Scientist: The target is a bacterial OsmC family peroxiredoxin. Its site is mostly loops, bordered by helix and strand residues.

Target sequence: MAELKRHATGTWRGDLRTGTGTASTGSGAIQNVTITFPSRFENAAGSNPEELVAAAHASCFSMQLSGLLSGAGTPPEEIRTTATLTLDMGRDAPTITKIHLDTEGRVPDVDDATFKDKAEEAKNICPISRLLQPGLEEMTVNARLVT

Starting nanobody: EVQLLESGGGLVQPGGSLRLSCAASGFTVNTYYMSWVRQAPGKGPEWVSGILPNTDVAYYADSVQGRFTISRDNSKNTLYLQMNSLRAEDTAVYYCARGSKKPRPRRERRNRFASRGQGTLVTVSS

Modelled complex:
């Protein structure tokens, strides 16, 4: 199959400041996650578009790193990645400017230098990174092996 | 022609207040992300505050949170910055800046205050 299609739905009802919205995926794995102005721009409970992008990137990166390590003969027991996305209100419009990936791997038989090299390669080649890189000022990874 | 004219700067003692104005022409202030940016002597530009189009929702740099208030008057097409509890470190030239409605490639420009006025000087000194 040459092309894969994935679907998601976002809703918003009401005014920007006081309205509410949801995000859902076509598979139903994410259903009606609440999105509000305070959950995006302040500290309220709920989700926001920025953390949804961060979650997608962390997932894509972890899969790619596992593939690279497995292809090198050192499949991981676990890859755990946290993506931190920066929304900067101080540009000429509110702008996503940076993503940082913190990854920890439990990977038998790989040394630290090789793990870090594979993590850097995964950051450069995963499809979400390739989508996001042109729009970011900075994309970085920190990688370490854990026991 | 897009024009922004800042005014209201001056010499004020620490703890004092000033209100800056930014008279705009050639566009409608309410339809753009509008910002105040300041530049202290020998420093690069520092974003101070921004206000979303079509709302009263505003954001502030940590250094001014709770002391400064951005607002607009749509009948006068004018942006304001109320500055209270002024400190010596607030000394700078203050600029009003209009945001962009166009996405830009990350390499095209880094300082994104492309449309701003000539500024108004605020000096906070004893």
């Amino acid at each position: 199959m040459a092309e894969l299609k994935r679907h998601a739905t976002g809703t918003w009802r009401g005014d920007l400041r006081t309205g509410t919205g949801t995000a859902s995926t076509g598979s139903g794995a994410i259903q009606n996650v609440t999105i509000t102005f305070p959950s995006r721009f302040e500290n309220a409970a709920g989700s926001n578009p920025e953390e949804l992008v961060a979650a997608a990137h962390a997932s894509c990166f972890s899969m790619q790193l596992s593939g690279l390590l497995s292809g090198a003969g050192t499949p991981p027991e676990e890859i755990r990645t946290t993506a931190t996305l920066t929304l900067d209100m101080g540009r000429d419009a509110p702008t996503i400017t940076k993503i940082h990936l913190d990854t920890e791997g439990r990977v038998p038989d790989v040394d630290d230098a090789t793990f870090k090299d594979k993590a850097e390669e995964a950051k450069n080649i995963c499809p979400i990174s390739r989508l996001l890189q042109p729009g970011l000022e900075e994309m970085t990874v920190n990688a370490r092996l854990v026991t | 022609e897009v024009q922004l004219l800042e005014s209201g700067g001056g010499l004020v003692q620490p703890g004092g207040s000033l209100r800056l104005s930014c008279a705009a022409s050639g566009f409608t202030v309410n339809t753009y992300y509008m910002s105040w940016v300041r530049q202290a002597p020998g420093k690069g530009p520092e974003w101070v505050s921004g206000i979303l189009p079509n709302t009263d929702v505003a954001y502030y740099a940590d250094s001014v949170q709770g002391r400064f208030t951005i607002s607009r008057d749509n009948s006068k097409n004018t942006l304001y910055l109320q500055m209270n509890s002024l400190r010596a470190e607030d000394t700078a030239v203050y600029y009003c800046a209009r945001g962009s409605k166009k996405p830009r490639p990350r390499r095209e420009r880094r300082n994104r205050f492309a449309s701003r006025g000539q500024g108004t000087l605020v000096t906070v000194s004893s």

What holds them together?

Colleague: The structures are computed, so every binding effect is a prediction, not a measurement. Numbering each chain sequentially, binder CDR2 meets target Phe37 and Phe41, binder Tyr33 and Trp47 meet the target's Met89–Pro94 loop, and CDR3 reaches target Asp92 and Pro134.

Scientist: Binder Leu52 grazes target Leu16, Phe37 and Pro94, Gly99 grazes target Asp92, and Asp56 has no steady partner. Do p.Leu52Ile, p.Asp56Gln and p.Gly99Lys together weaken or strengthen association?

Colleague: They weaken it, by prediction. No reliable pose emerges, so contacts cannot say why.

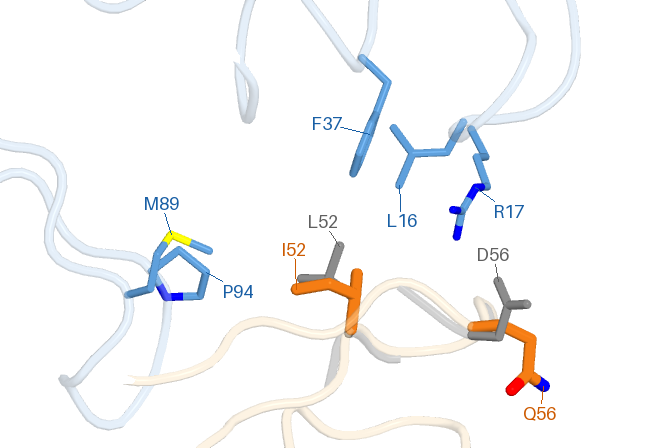
p.Leu52Ile and p.Asp56Gln overlaid on the parent's pose near target Leu16, Phe37 and Pro94, with old side chains gray, new ones orange and target residues blue. Dashes in these pictures mark polar contacts in a single prediction; the text follows the consensus of the predictions, so the two can differ.

Scientist: Would p.Lys101Gly, p.Arg104Pro and p.Glu108Arg disrupt binding? Only Arg104 has a steady contact, a salt bridge to target Asp92.

Colleague: Yes, predicted binding suffers, with no dependable pose. Proline cannot keep that bridge and may distort CDR3.

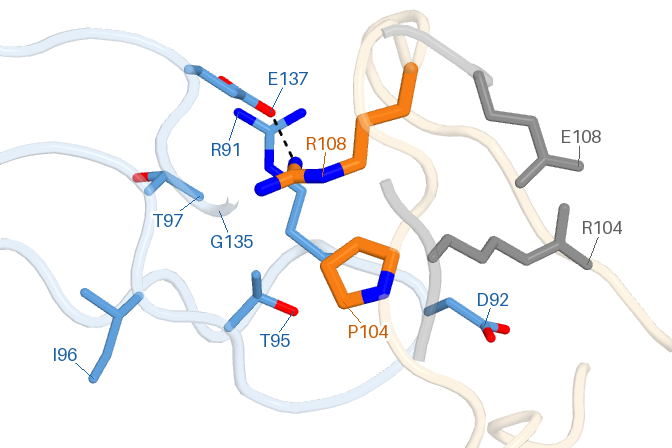
p.Arg104Pro and p.Glu108Arg near target Asp92 and Glu137.

Scientist: Binder Tyr33 hydrogen-bonds to target Met89's backbone, Tyr59 rests against target Phe41 and Met89, and Arg112 touches only lightly. After p.Tyr33Thr, p.Tyr59Trp and p.Arg112Tyr, is binding more or less avid?

Colleague: Apparently neither in the model, so the parent stays. Thr33 loses the bond, but Trp59 adds target Phe37 and Tyr112 bonds to target Gly90's backbone. Gains may offset losses.

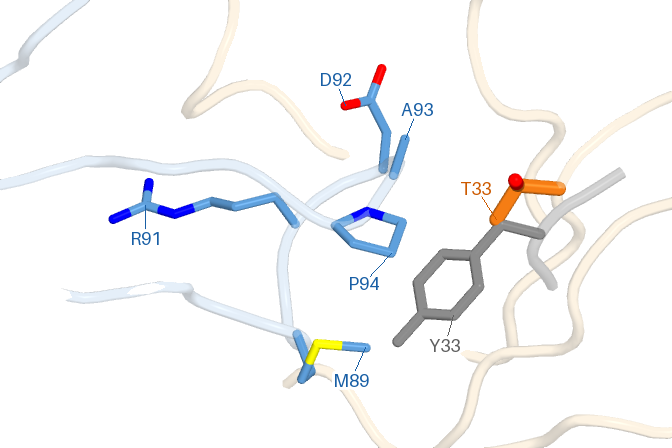
p.Tyr33Thr near target Met89, Ala93 and Pro94.

Scientist: Is binding better with p.Val57Phe, p.Arg104Leu and p.Arg106Val? The old residues meet target Phe37, Asp92 and Pro134, respectively.

Colleague: Yes, predicted binding is better, and this mutant becomes the parent. Phe57 spans target Phe37 and Glu42, Val106 lies against target Gly135 and Glu137, and Leu104 gives up the salt bridge. Broader packing plausibly outweighs that loss.

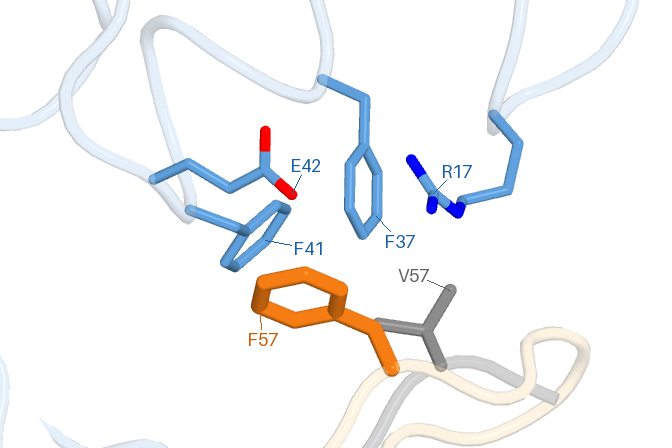
p.Val57Phe near target Phe37 and Glu42.

Scientist: Binder Leu52 now contacts target Phe37 and Phe41, alongside binder Phe57, while Gly99 still grazes target Asp92. Do p.Leu52Ile, p.Phe57Ile and p.Gly99Arg weaken or strengthen association?

Colleague: They greatly weaken predicted association, leaving no trustworthy pose. Isoleucines may fit the aromatic patch poorly, or arginine may crowd the glycine's space.

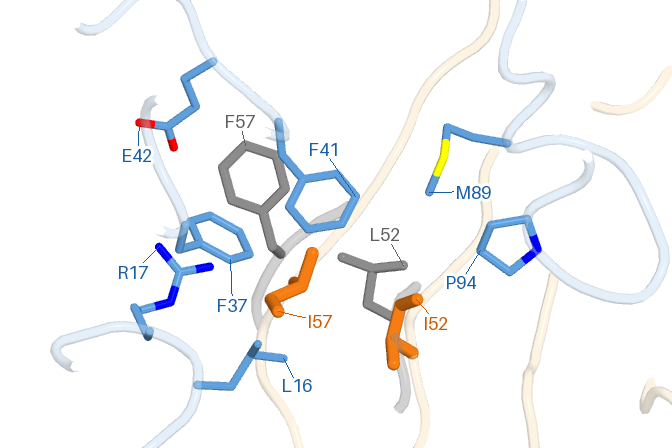
p.Phe57Ile and p.Leu52Ile near target Phe37 and Phe41.

Scientist: Would p.Tyr33Met, p.Arg112Lys and p.Phe113Arg disrupt binding? Tyr33 bonds to and lies along the target's Met89 loop, which the other two only brush.

Colleague: Yes, severely, by prediction, and placement becomes uncertain. Losing tyrosine's ring and hydroxyl without compensation may contribute.

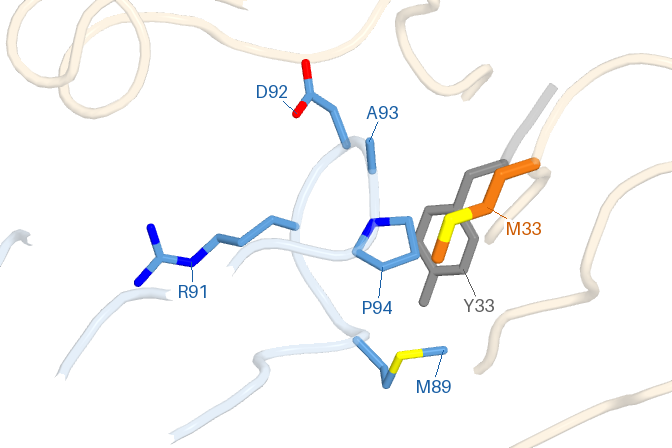
p.Tyr33Met near target Met89, Asp92 and Pro94.

Scientist: Binder Phe57 covers target Phe37 and Glu42, Leu104 skims target Asp92, and Val106 meets target Gly135 and Glu137. After p.Phe57Val, p.Leu104Ser and p.Val106Arg, is binding more or less avid?

Colleague: Far less avid, the model suggests, with no settled pose. The two reversions probably surrender the added packing, and serine cannot restore the original salt bridge.

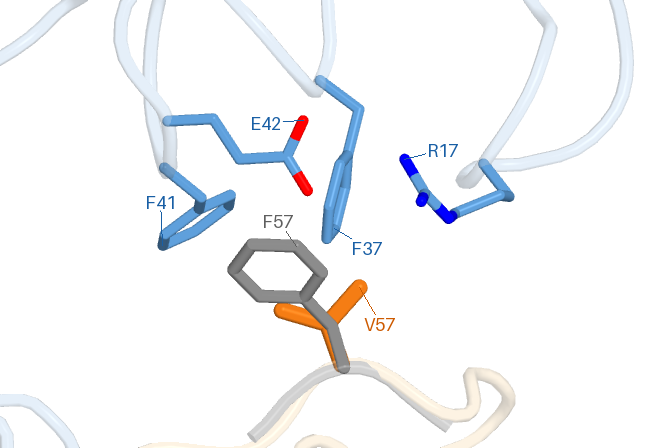
p.Phe57Val near target Phe37 and Glu42.

Scientist: Is binding better with p.Leu104His and p.Arg110Lys? Leu104 skims target Asp92, while Arg110 makes a salt bridge and a backbone hydrogen bond with target Glu137.

Colleague: No, it is predicted to be far worse, without a reliable pose. Histidine may fit poorly, or lysine may miss arginine's bonding geometry; neither is isolated.

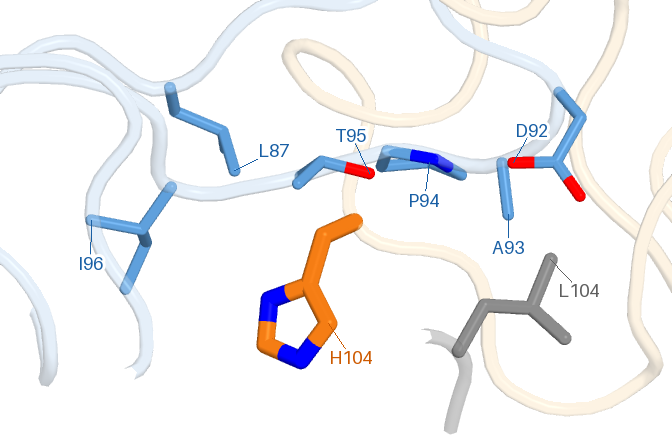
p.Leu104His overlaid on the parent's pose near target Asp92 and Pro94.

Scientist: Binder Tyr33 and Tyr59 hydrogen-bond to the backbones of target Met89 and Phe41, respectively. Do p.Tyr33Leu and p.Tyr59Phe weaken or strengthen association?

Colleague: They weaken it in the model. Leu33 keeps only target Pro94, Phe59 only target Met89, and binder Trp47 loses Met89. Removing both bonds and thinning the packing likely loosens the grip.

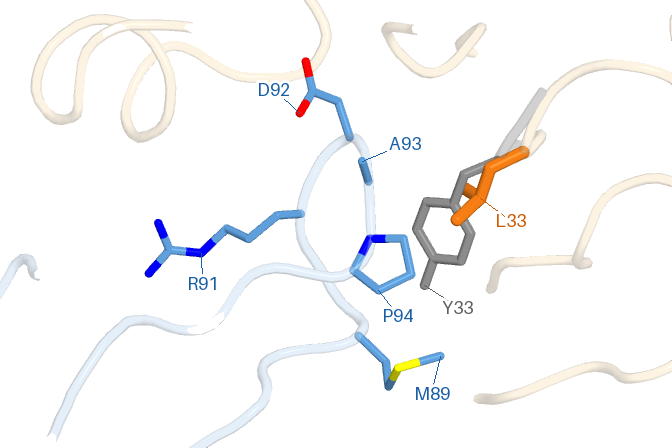
p.Tyr33Leu near target Met89 and Pro94.

Scientist: Would p.Leu52Arg, p.Phe57Arg and p.Asn111Met disrupt binding? Leu52 and Phe57 share target Phe37; Asn111 has no steady partner.

Colleague: Yes, predicted binding falls sharply, and no convincing pose remains. Two positive charges probably suit this greasy patch poorly, especially near target Arg17.

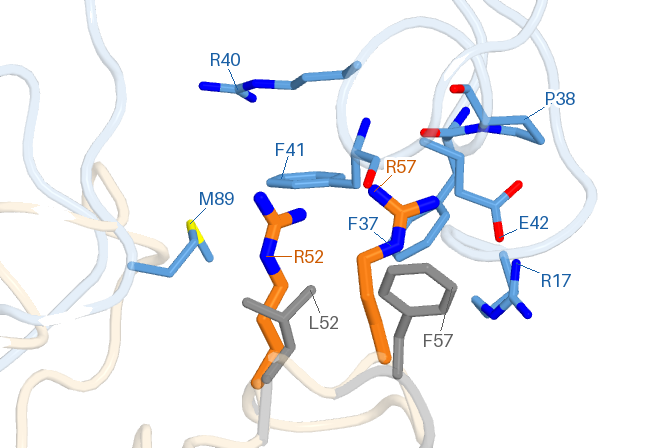
p.Leu52Arg and p.Phe57Arg overlaid on the parent's pose near target Arg17, Phe37 and Phe41.

Scientist: Binder Phe57 covers target Phe37 and Glu42, and Phe113 brushes target Gly90 through Asp92. After p.Phe57Trp and p.Phe113Trp, is binding more or less avid?

Colleague: Neither; computed binding looks unchanged, and the parent stays. Trp57 adds target Arg17, and Trp113 settles against target Gly90 and Arg91. Larger rings seem tolerated without clear benefit.

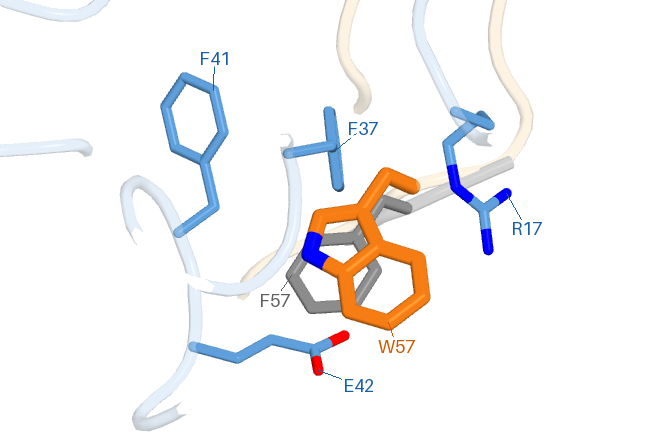
p.Phe57Trp near target Arg17, Phe37 and Glu42.

Scientist: Is binding better with p.Thr55Phe, p.Tyr59Phe and p.Gly99Tyr? Thr55 touches target Arg17, Tyr59 bonds to target Phe41, and Gly99 grazes target Asp92.

Colleague: No, much worse by prediction, with no dependable placement. A bulky ring at binder position 55 or 99 may not fit.

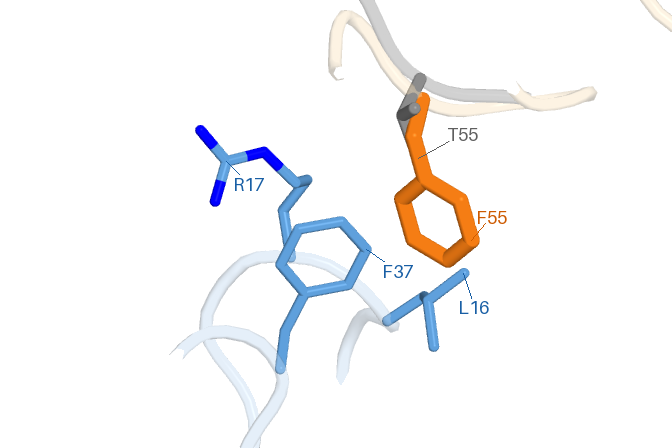
p.Thr55Phe overlaid on the parent's pose near target Leu16, Arg17 and Phe37.

Scientist: Starting from those same contacts, do p.Thr55Val and p.Tyr59Phe weaken or strengthen association?

Colleague: They strengthen predicted association, and both carry forward. Val55 contacts target Leu16, Arg17 and Phe37, while Phe59 trades its hydrogen bond for packing against target Phe41. Valine is threonine's size but nonpolar, which plausibly suits this hydrophobic surface.

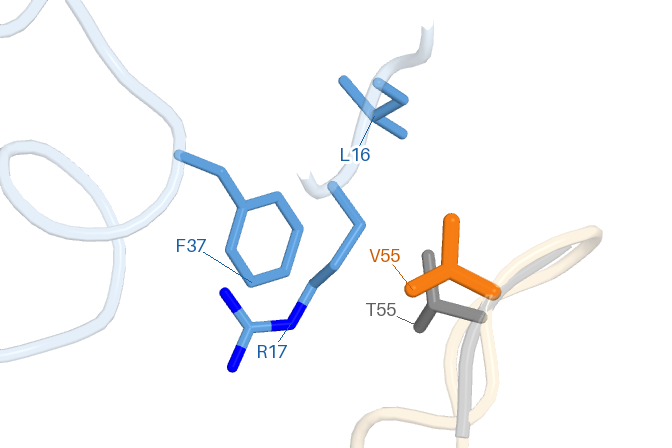
p.Thr55Val near target Leu16, Arg17 and Phe37.

Scientist: Would p.Phe57Tyr, p.Arg107Glu and p.Arg110Lys disrupt binding? In this parent, Phe57 touches target Arg17, Phe37, Phe41 and Glu42, and neither binder arginine has a steady partner.

Colleague: No, they enhance modelled binding, giving a new parent. Tyr57 keeps most of the packing and hydrogen-bonds to target Glu42. That bond may explain the gain, though Glu107 and Lys110, still without steady contacts, could contribute indirectly.

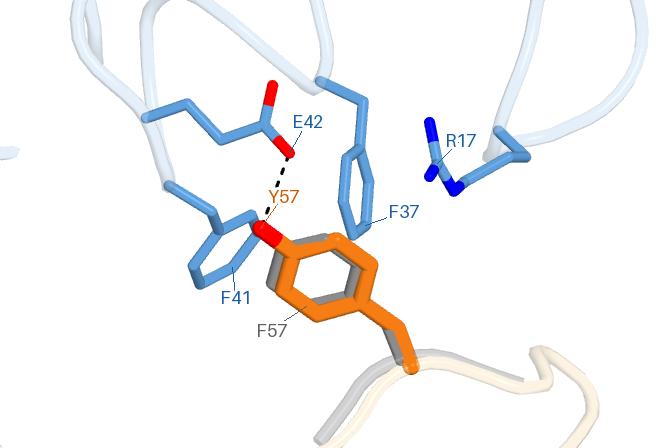
p.Phe57Tyr near target Arg17, Phe37 and Glu42.

Scientist: Binder Tyr57 has that bond, Val106 meets target Gly135 and Glu137, and Lys110 is unpartnered. After p.Tyr57Arg, p.Val106Ile and p.Lys110Glu, is binding more or less avid?

Colleague: Less avid, the prediction suggests. Ile106 adds target Leu136, and Arg57 forms a salt bridge with target Glu42 but sits near target Arg17. Repulsion may outweigh the gains.

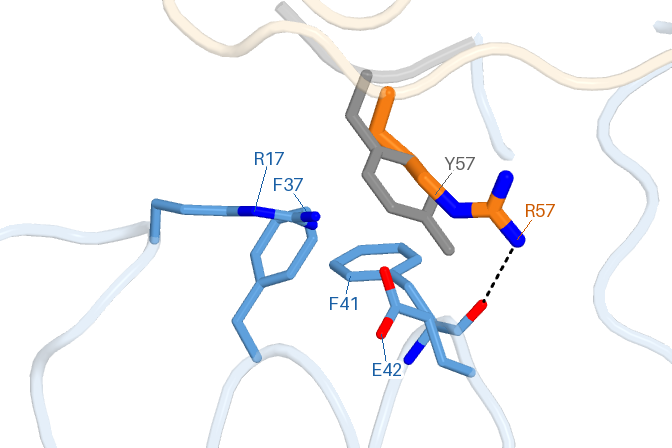
p.Tyr57Arg near target Arg17 and Glu42.

Scientist: Is binding better with p.Leu52Val, p.Phe59Met and p.Ser100His? Leu52 contacts target Phe37, Phe59 contacts target Phe41 and Met89, and Ser100's backbone bonds to target Asp92.

Colleague: No, it is computed to be far worse, with no credible pose. Reduced hydrophobic coverage or crowding by histidine could be responsible.

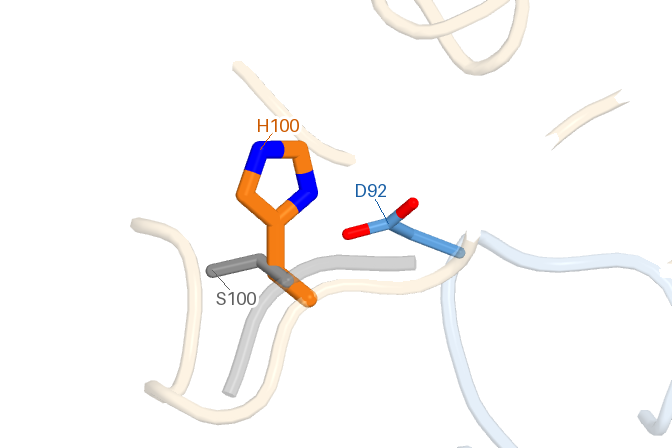
p.Ser100His near target Asp92.

Scientist: Binder Tyr33 bonds to target Met89, Tyr57 to target Glu42, and Arg109 to target Gly135 and Glu137. Do p.Tyr33Leu, p.Tyr57His and p.Arg109Trp weaken or strengthen association?

Colleague: They weaken it greatly in the model, leaving the pose unresolved. Disturbing three polar anchors together is probably too costly.

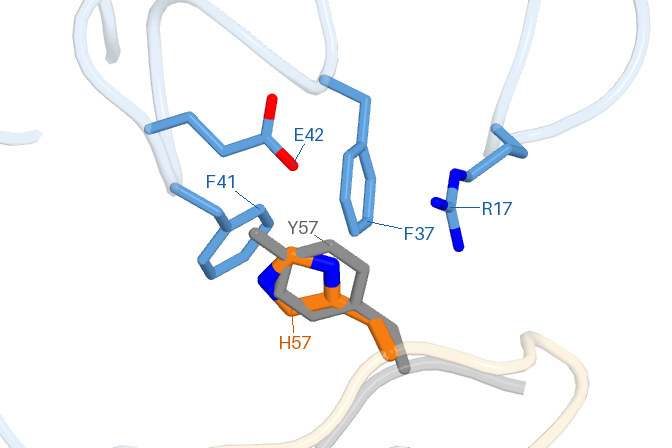
p.Tyr57His near target Phe37 and Glu42.

Scientist: Which design is best overall?

Colleague: The one carrying p.Thr55Val, p.Val57Tyr, p.Tyr59Phe, p.Arg104Leu, p.Arg106Val, p.Arg107Glu and p.Arg110Lys. It is predicted to bind far better than the start, with moderate confidence in its interface.

Final sequence: EVQLLESGGGLVQPGGSLRLSCAASGFTVNTYYMSWVRQAPGKGPEWVSGILPNVDYAFYADSVQGRFTISRDNSKNTLYLQMNSLRAEDTAVYYCARGSKKPLPVEERKNRFASRGQGTLVTVSS

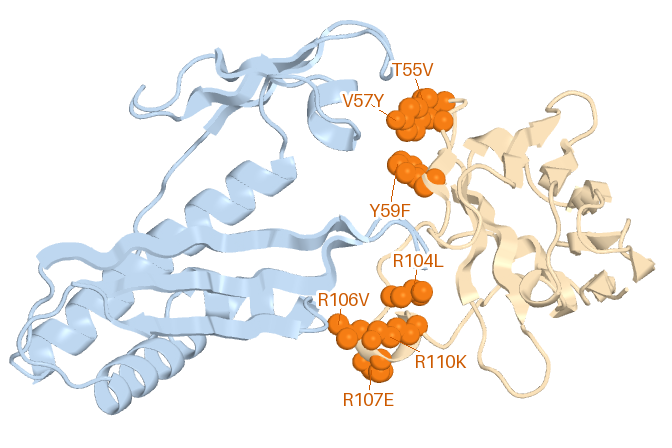
The final complex, with target pale blue, binder pale orange and side chains differing from the start as orange spheres.

Scientist: What does this target want from a binder?

Colleague: The predictions favor a hydrophobic CDR2 face over target Leu16, Phe37, Phe41 and Met89: binder Leu52, a compact Val55, and aromatics at 57 and 59, with Tyr57 also bonding to target Glu42. They favor keeping binder Tyr33, Trp47 and Ser100's backbone against the target's Met89 loop, with Leu104 alongside. Near target Gly135 and Glu137, they favor a small nonpolar residue at binder position 106 and the salt bridge from binder Arg109.

They disfavor arginine at binder positions 52 or 57, bulk at 55 or 99, and losing Tyr33 without compensation. Because substitutions come in groups, each single-position preference remains an inference.